The starting design is an antibody Fv that lies across the strands and neighbouring loops of a cadherin domain from human cadherin-11. All structures and outcomes here come from computation, and none has been measured in the laboratory.

Target: PQSVYQMSVSEAAVPGEEVGRVKAKDPDIGENGLVTYNIVDGDGMESFEITTDYETQEGVIKLKKPVDFETKRAYSLKVEAANVHIDPKFISNGPFKDTVTVKISVEDADEPPMF

Starting design: VH: QVQLQQSGADLVRPGASVKLSCTASGFTITNYPMHWVKQRPEQGLEWIGRIERRTNAAKYAPKFQDKATLTADTSSNTAYLQLSSLTSEDTAVYYCGREDRPISWGQGTTLTVSS VL: DIVMTQSQKLMSTSVGDRVSITCKASQIEDPFIAWYQQKPGQSPKPLIYLDTKRATGVPDRFTGSGSGTDFTLTINNVQSDDLADYFCLQLYELPDTFGAGTKLELK

Predicted structure:
Amino acid sequence: PQSVYQMSVSEAAVPGEEVGRVKAKDPDIGENGLVTYNIVDGDGMESFEITTDYETQEGVIKLKKPVDFETKRAYSLKVEAANVHIDPKFISNGPFKDTVTVKISVEDADEPPMF
Amino acid sequence: QVQLQQSGADLVRPGASVKLSCTASGFTITNYPMHWVKQRPEQGLEWIGRIERRTNAAKYAPKFQDKATLTADTSSNTAYLQLSSLTSEDTAVYYCGREDRPISWGQGTTLTVSS
Amino acid sequence: DIVMTQSQKLMSTSVGDRVSITCKASQIEDPFIAWYQQKPGQSPKPLIYLDTKRATGVPDRFTGSGSGTDFTLTINNVQSDDLADYFCLQLYELPDTFGAGTKLELK
Repeated sequence: PQSVYQMSVSEAAVPGEEVGRVKAKDPDIGENGLVTYNIVDGDGMESFEITTDYETQEGVIKLKKPVDFETKRAYSLKVEAANVHIDPKFISNGPFKDTVTVKISVEDADEPPMF
Repeated sequence: QVQLQQSGADLVRPGASVKLSCTASGFTITNYPMHWVKQRPEQGLEWIGRIERRTNAAKYAPKFQDKATLTADTSSNTAYLQLSSLTSEDTAVYYCGREDRPISWGQGTTLTVSS
Repeated sequence: DIVMTQSQKLMSTSVGDRVSITCKASQIEDPFIAWYQQKPGQSPKPLIYLDTKRATGVPDRFTGSGSGTDFTLTINNVQSDDLADYFCLQLYELPDTFGAGTKLELK
């Protein structure tokens, strides 16, 4: 069974803002390979993007388009982690992939009026 | 103290219209999405619709699109559910609810449609 | 419309037991689920929202879990005050839809 991450984002958040992070569970990746992360499915593909932090080996989910609580309260993403480069010692294991679901709730925001 | 006080039980004839009220105390009603649901013992809970806080527009379940009209009045801090062309199928308990993370419901109004 | 199925209509239990009430979503995976408690003559009271988060004032013996299409409300150390109807609600796709409910009773 797949692990599921839950995250939240404010409807006041701007594009580019970090929403949360995911990390692949495969211990074989850590010493001799790089992991990359991609959003491969879900109704949030147009609203969120993911980048890889190579120092921490994490997938960093960011807001791509503004979100609106009244329009859509929640999004689902399928995120794939895959080896980019395989140390020859582990080549018999083949390319390694893992998938996780990320559920993102939109938080209602109320900002004071401004002139 | 956050409270929703709904109007008292009502007995009406088929073919008539009725307007049920839901008065908020402890918060401003237009700052939260306000939901209405219908409960009958054999049919369970059915979502009628909600009034969105920012646009003050109502969204309806398709089943209730031609039956229900949702409005809110800021000056009296009251939400309203109007039901038209009443039939025995409209006999039910009706709840209003404030959405603030979970939806929290008022005490309910019993409507009886009888000839 | 998303159908929320609570296959257990009635469950008998004893004080001190652990009870699991299930809810299954049609058509979609990973909706956000809320759970409500309703006693006779009362409005529904929120217990759990966003699948796992307890509403204010809800004891920690109530827990929500699940993923995909299958969700569970678990009541540990059942007390007599827990005897009520329990409903799941999906808050992911309009129209919002409720399960038909599960009644929890003694023995």

Numbering is sequential along each chain, not by an antibody scheme. The light chain covers the strands, with its Phe32 against target Ala74, Lys103, Ile104 and Ser105. Light Glu29 and Asp30 pair with target Lys78, and light Asp51 with target Lys103. The heavy chain meets the loops, where its Arg53 and Arg54 face an acidic patch around target Glu11 and its Glu99 pairs with target Arg73.

## Step 1: heavy 100, light 30

With heavy D100S + light D30Y, predicted binding is improved. Light Asp30 pairs with target Lys78 and rests on Thr101 and Lys103, whereas the tyrosine only grazes Lys103. Heavy position 100 has no lasting contact in either form. Elsewhere, heavy Arg54 and Thr55 gain hydrogen bonds to target Glu70 while heavy Arg53 loses salt bridges, so the contacts offer no clear explanation. Both substitutions enter the working design.

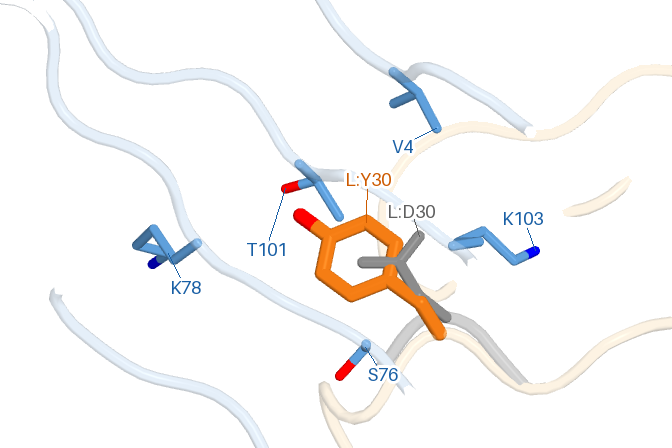
Light D30Y beside target Ser76, Lys78, Thr101 and Lys103, with the old side chain gray, the new one orange and target residues blue. Throughout, dashed lines are the polar contacts of just the one model drawn; only those that persist from model to model count as bonds in the text.

## Step 2: heavy 99, light 50 and 51

Heavy E99V + light L50W + light D51N sharply reduces predicted binding. The model cannot place this variant reliably, so only the old contacts guide us. Heavy Glu99 and light Asp51 supply the charges that pair with target Arg73 and Lys103, and tryptophan adds bulk where light Leu50 skims the surface. Any of these changes could be responsible, and none is kept.

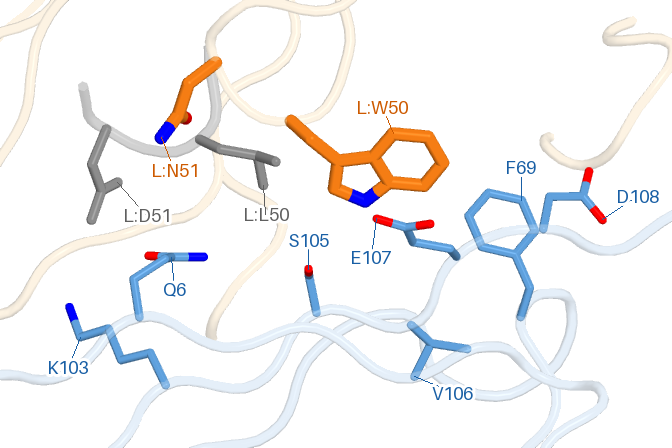
Light L50W + D51N near target Gln6, Lys103 and Ser105.

## Step 3: heavy 101, light 50

The variant heavy R101H + light L50N is far less likely to bind, by the model, and is dropped. No dependable structure emerges. Heavy Arg101 reaches target Glu107 and the Val106 backbone, which a shorter, mostly neutral histidine probably cannot match. The polar replacement for light Leu50, beside target Gln6 and Ser105, may also contribute.

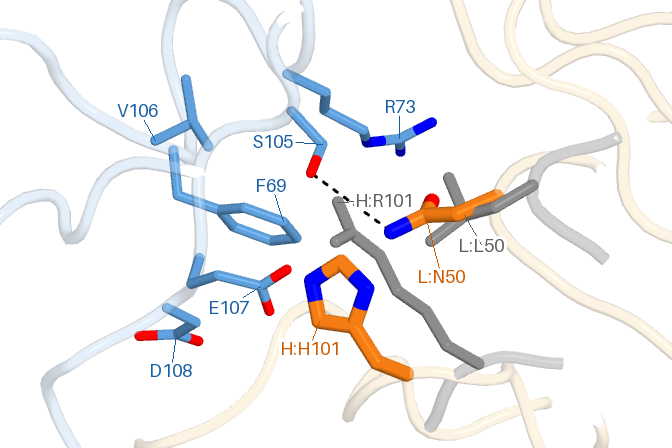
Heavy R101H + light L50N with target Ser105, Val106 and Glu107.

## Step 4: heavy 52, light 30 and 92

Predicted binding is improved by heavy E52L + light Y30D + light Y92H. Heavy Leu52 gives up a salt bridge to target Arg73, but removes a negative charge beside target Glu70 and lies against Phe69 and Glu70. Light Asp96 now pairs with that arginine.

The restored light Asp30 recovers its salt bridge to target Lys78 and its packing against Thr101 and Lys103, and adds a backbone hydrogen bond with Ser76. Where light Tyr92 leans on target Arg73 and Ala74, histidine settles along Ala74, Tyr75 and Ser76 and hydrogen-bonds to Asp43. Less repulsion and a closer fit plausibly both help, though the shares cannot be separated. All three substitutions carry forward.

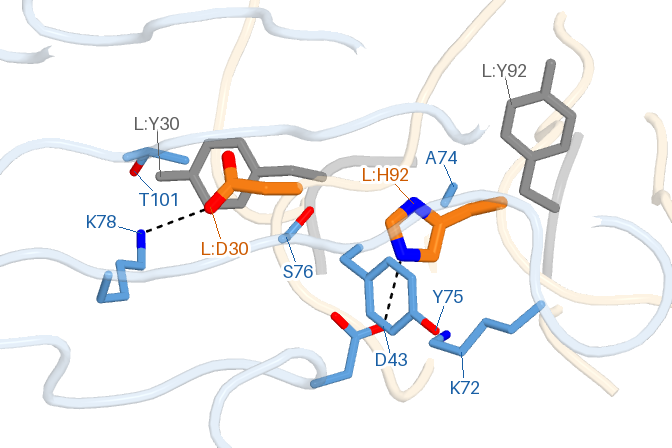
Light Y30D + Y92H among target Asp43, Ala74, Tyr75, Ser76 and Lys78.

## Step 5: heavy 99, light 32 and 93

Heavy E99G + light F32L + light E93R leaves predicted binding greatly reduced, with no trustworthy placement. Glycine cannot replace the salt bridge from heavy Glu99 to target Arg73. Leucine lacks the flat ring that light Phe32 spreads over target Gln6, Ala74 and Lys103 through Ser105. Light Glu93 has no stable contact to lose, although reversing its charge could still matter. The working design stands.

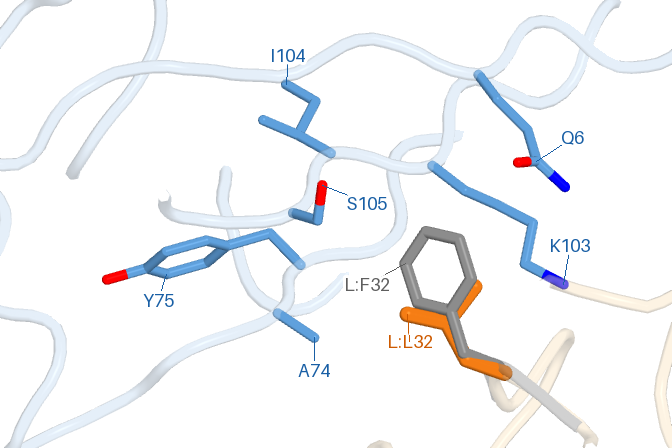
Light F32L, with the variant laid onto the earlier pose, against target Gln6, Ala74, Lys103 and Ile104.

## Step 6: heavy 33, light 30

By the model, heavy P33N + light D30T makes the antibody less likely to bind. Heavy Pro33 rests on target Phe69, while asparagine merely brushes Glu70. Light Thr30 stays against target Lys103 but lets go of Ser76, Lys78 and Thr101, and light Glu29 also loses target Lys78. Both chains appear to loosen, and neither substitution is retained.

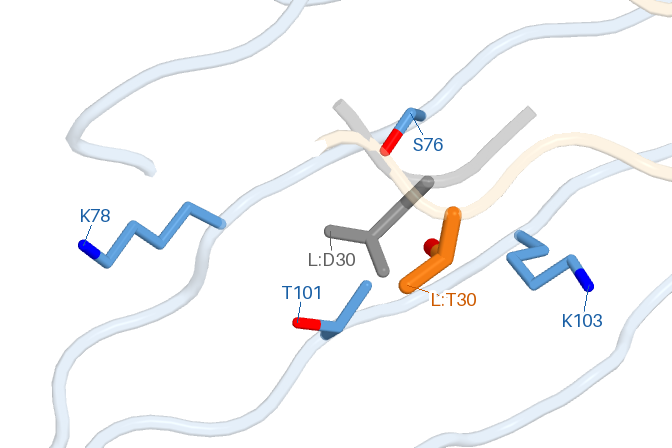
Light D30T with target Ser76, Lys78, Thr101 and Lys103.

## Step 7: light 32 and 96

A large reduction in predicted binding follows light F32V + light D96Y, and the pair is discarded. The new complex is too uncertain to read. Valine is probably too small to cover the target strands as light Phe32 does, and tyrosine lacks the charge that light Asp96 offers target Arg73.

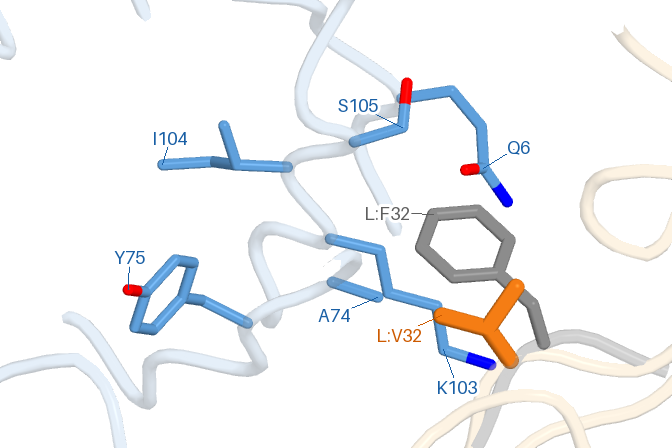
Light F32V over target Gln6, Ala74, Lys103, Ile104 and Ser105.

## Step 8: heavy 52, light 32

With heavy L52V + light F32Y, predicted binding is reduced. The shorter heavy Val52 still touches target Glu70 but no longer reaches Phe69. Light Tyr32 gains a hydrogen bond to the target Lys103 backbone and loses contact with Ile104. The added bond apparently does not repay the lost packing, and the working design stays as it is.

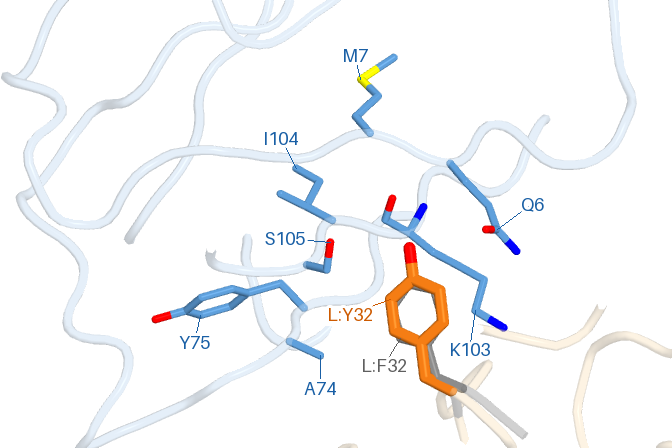
Light F32Y beside target Gln6, Ala74, Lys103 and Ile104.

## Step 9: heavy 101, light 30

Heavy R101K + light D30N leaves predicted binding essentially unchanged. Heavy Lys101 preserves the salt bridge to target Glu107, though not the hydrogen bond to Ser105. Light Asn30 keeps the packing against target Thr101 and Lys103 without the Ser76 bond, and neither it nor light Glu29 pairs with target Lys78. This suggests that pairing with that lysine is dispensable. The variant is not adopted.

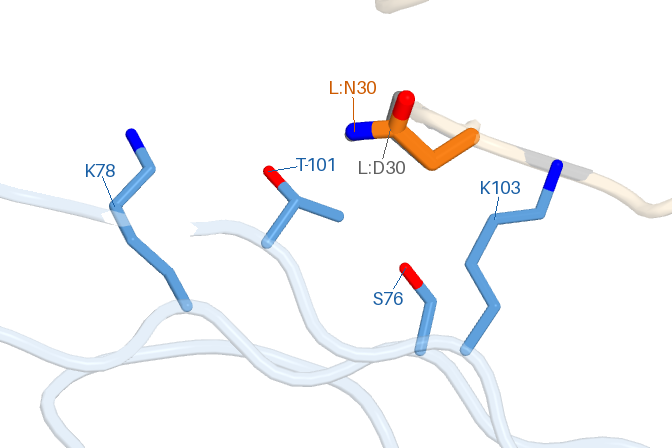
Light D30N near target Ser76, Lys78, Thr101 and Lys103.

## Step 10: light 30, 32 and 51

The model finds light D30N + light F32H + light D51G much less likely to bind and settles on no convincing arrangement. Since light Asn30 is tolerated in step 9, suspicion falls on its companions. Histidine puts a smaller, more polar ring on the target strands, and glycine removes the side chain that engages target Gln6 and Lys103. All three are set aside.

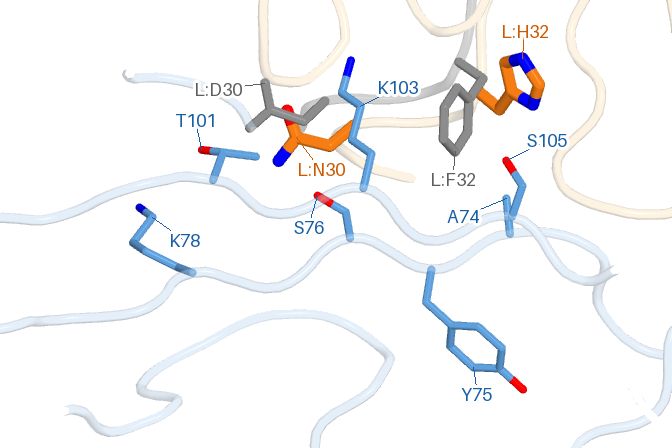
Light F32H + D30N facing target Ala74, Ser76, Lys78 and Lys103.

## Step 11: heavy 50, light 91

Predicted binding is about the same after heavy R50I + light L91S. Isoleucine removes a positive charge near target Arg73 but hardly touches that residue, and light position 91 makes only glancing contact as leucine or serine. Relieving the apparent repulsion brings no net gain in this pairing, so the working design keeps its residues.

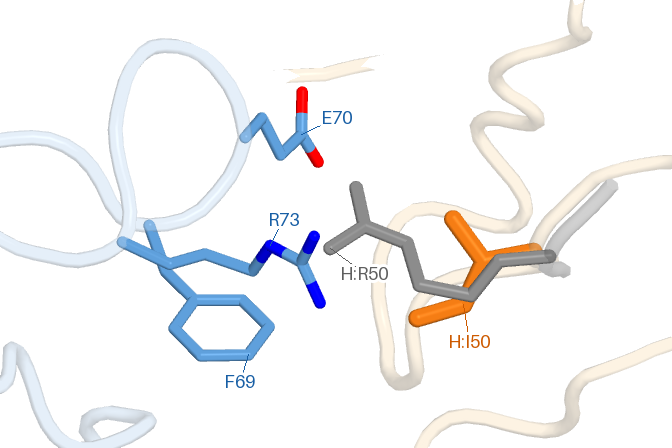
Heavy R50I next to target Phe69, Glu70 and Arg73.

## Step 12: light 30 and 50

Light D30T + light L50Q strongly reduces predicted binding and is not kept. Light Thr30 hydrogen-bonds with target Ser76 and Lys103 but loses Thr101 and Lys78, and light Glu29 again parts from that lysine. Light Gln50 retains the backbone hydrogen bond with target Gln6. With new polar contacts also forming elsewhere, these losses do not readily explain so large a drop.

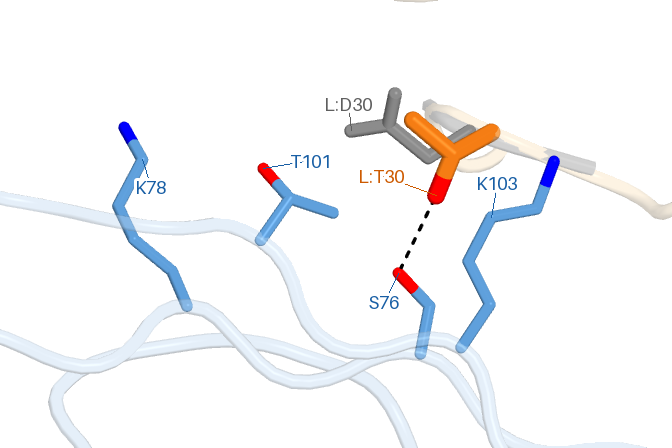
Light D30T alongside target Ser76, Lys78, Thr101 and Lys103.

## Step 13: heavy 101, light 32

Combining heavy R101K + light F32Y gives a design less likely to bind, by the model. Heavy Lys101 again holds target Glu107 and releases Ser105, while light Tyr32 again trades target Ile104 for a bond to the Lys103 backbone. Read with steps 8 and 9, this points to the tyrosine, whose hydroxyl may shift the ring from its seat. Neither substitution carries forward.

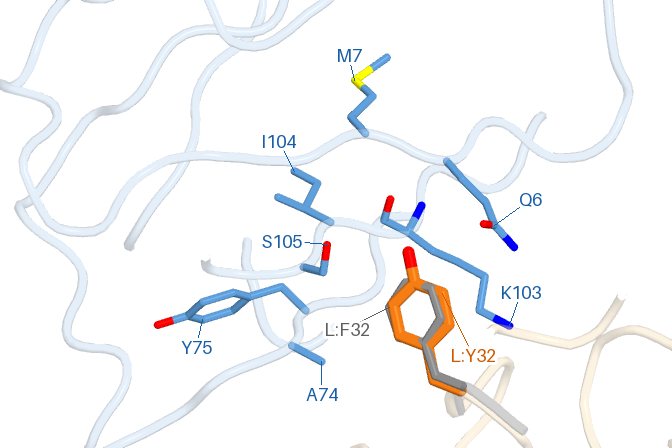
Light F32Y with target Ala74, Lys103, Ile104 and Ser105.

## Step 14: heavy 53, light 32

For heavy R53S + light F32V, predicted binding is severely reduced, and the antibody's position is left unresolved. Serine has neither the reach nor the charge that lets heavy Arg53 pair with target Glu11 and Asp108. Valine also removes the light Phe32 ring, as in step 7, so the arginine's own importance remains uncertain. The variant is dropped.

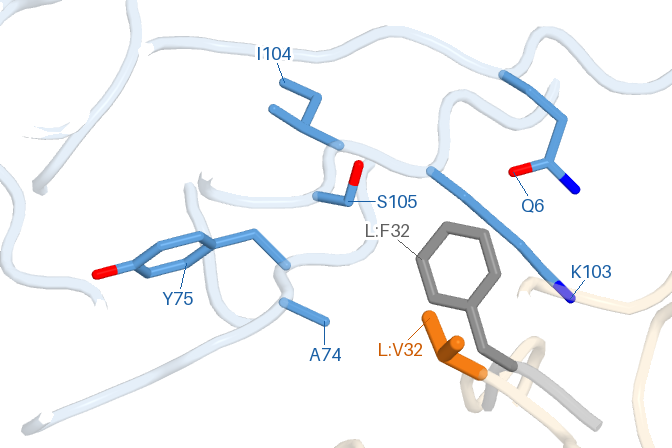
Light F32V near target Gln6, Ala74, Lys103 and Ile104.

## Step 15: heavy 54, light 28

With heavy R54K + light I28M, the antibody is more likely to bind, by the model. Heavy Arg54 has no persistent contact by this stage, whereas lysine pairs with target Glu11 and Asp110 and lies against the latter. Heavy Arg53 gives up target Glu11 in turn. Light Met28 just reaches target Asp43, where isoleucine has no regular contact, and light Leu91 gains a backbone hydrogen bond with target Arg73. The lysine's fit among the acids is the likelier explanation, though it is not tested alone. Both join the working design.

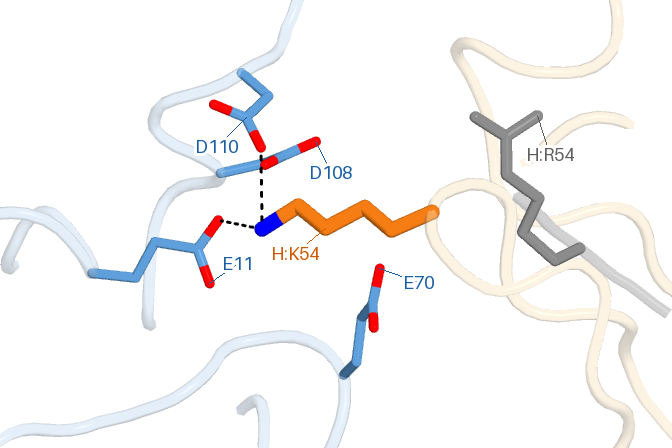
Heavy R54K, with the old binder laid onto the new pose, among target Glu11, Glu70, Asp108 and Asp110.

## Step 16: heavy 99, light 91 and 96

Predicted binding is greatly reduced by heavy E99V + light L91Q + light D96T. Heavy Val99 sits against target Phe69 and Arg73 but forms no salt bridge, and light Thr96 loses its hold on that arginine altogether. Light Gln91 also lacks the leucine's backbone bond to it. Nonpolar contact seems a poor substitute for acidic partners around target Arg73, and the working design is retained.

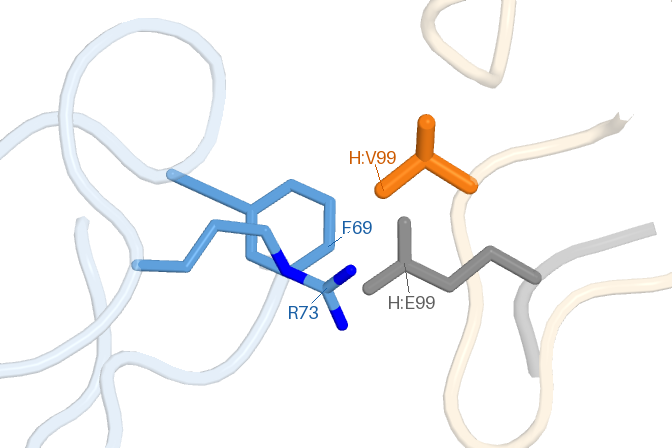
Heavy E99V beside target Phe69 and Arg73.

## Step 17: heavy 99, light 50

Heavy E99S + light L50T makes binding far less likely, by the model. Light Thr50 preserves the backbone bond with target Gln6, but heavy Ser99 only skims target Phe69 and Arg73. The salt bridge is gone, as is the bond from light Leu91 to that arginine. Losing the glutamate is the probable cause, in line with the valine and glycine variants, though light Thr50 cannot be cleared. Neither is kept.

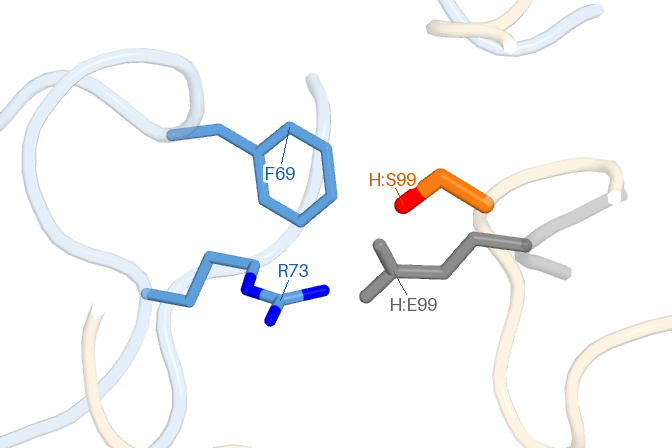
Heavy E99S facing target Phe69 and Arg73.

## Step 18: heavy 54 and 101

After heavy K54R + heavy R101V, predicted binding is much reduced. Heavy Arg54 rests on target Glu70 instead of pairing with Glu11 and Asp110, and heavy Val101 loses the arginine's hydrogen bond to the target Val106 backbone. Heavy Arg53 regains salt bridges to target Glu11 and Glu70, apparently without making up the difference. Either substitution may contribute, and both are rejected.

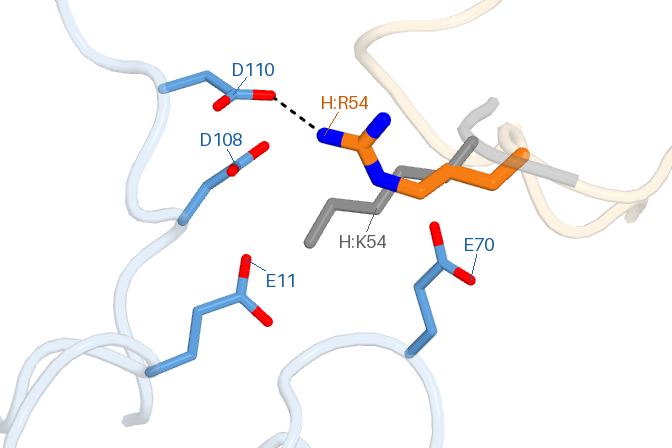
Heavy K54R near target Glu11, Glu70, Asp108 and Asp110.

## The resulting design and what the target wants

The best design is the one from step 15, which differs from the start by heavy E52L + R54K + D100S and light I28M + Y92H. Its predicted binding is greatly improved over the start, and its interface is modelled with confidence.

Final design: VH: QVQLQQSGADLVRPGASVKLSCTASGFTITNYPMHWVKQRPEQGLEWIGRILRKTNAAKYAPKFQDKATLTADTSSNTAYLQLSSLTSEDTAVYYCGRESRPISWGQGTTLTVSS VL: DIVMTQSQKLMSTSVGDRVSITCKASQMEDPFIAWYQQKPGQSPKPLIYLDTKRATGVPDRFTGSGSGTDFTLTINNVQSDDLADYFCLQLHELPDTFGAGTKLELK

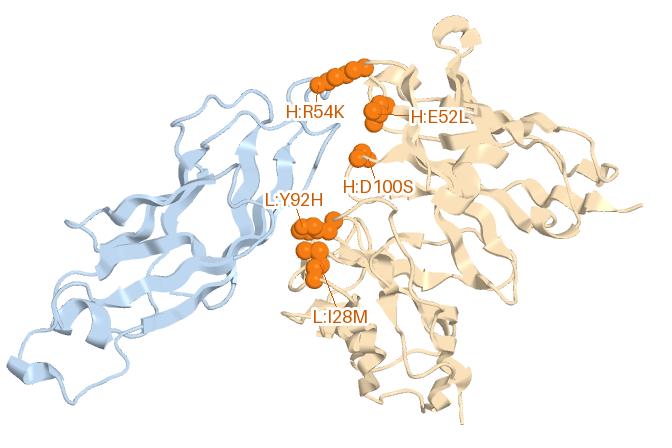
The whole final complex, with the target pale blue, the binder pale orange and side chains that differ from the start as orange spheres.

Because substitutions always come in groups, preferences at single positions are inferences. On the strands, the predictions favor phenylalanine at light 32: every variant with leucine, valine, histidine or tyrosine there fares worse. Around it, they favor light Asp51 against target Gln6 and Lys103, and light His92 along target Ala74 through Ser76. Light 30 accepts aspartate or asparagine, and even tyrosine appears in an improved design, while both threonine variants fall behind. Light Leu50 is best left alone, although its modest contacts do not show why.

On the loops, the predictions favor complementary charge. Target Arg73 is best met by acids at heavy 99 and light 96, and the patch of target Glu11, Asp108 and Asp110 by heavy Arg53 and Lys54. A long basic side chain suits heavy 101, near target Val106 and Glu107, and leucine suits heavy 52, beside target Glu70. The changes to avoid, by the model, are shrinking the light Phe32 side chain or making it more polar, and removing the acids that face target Arg73 and Lys103.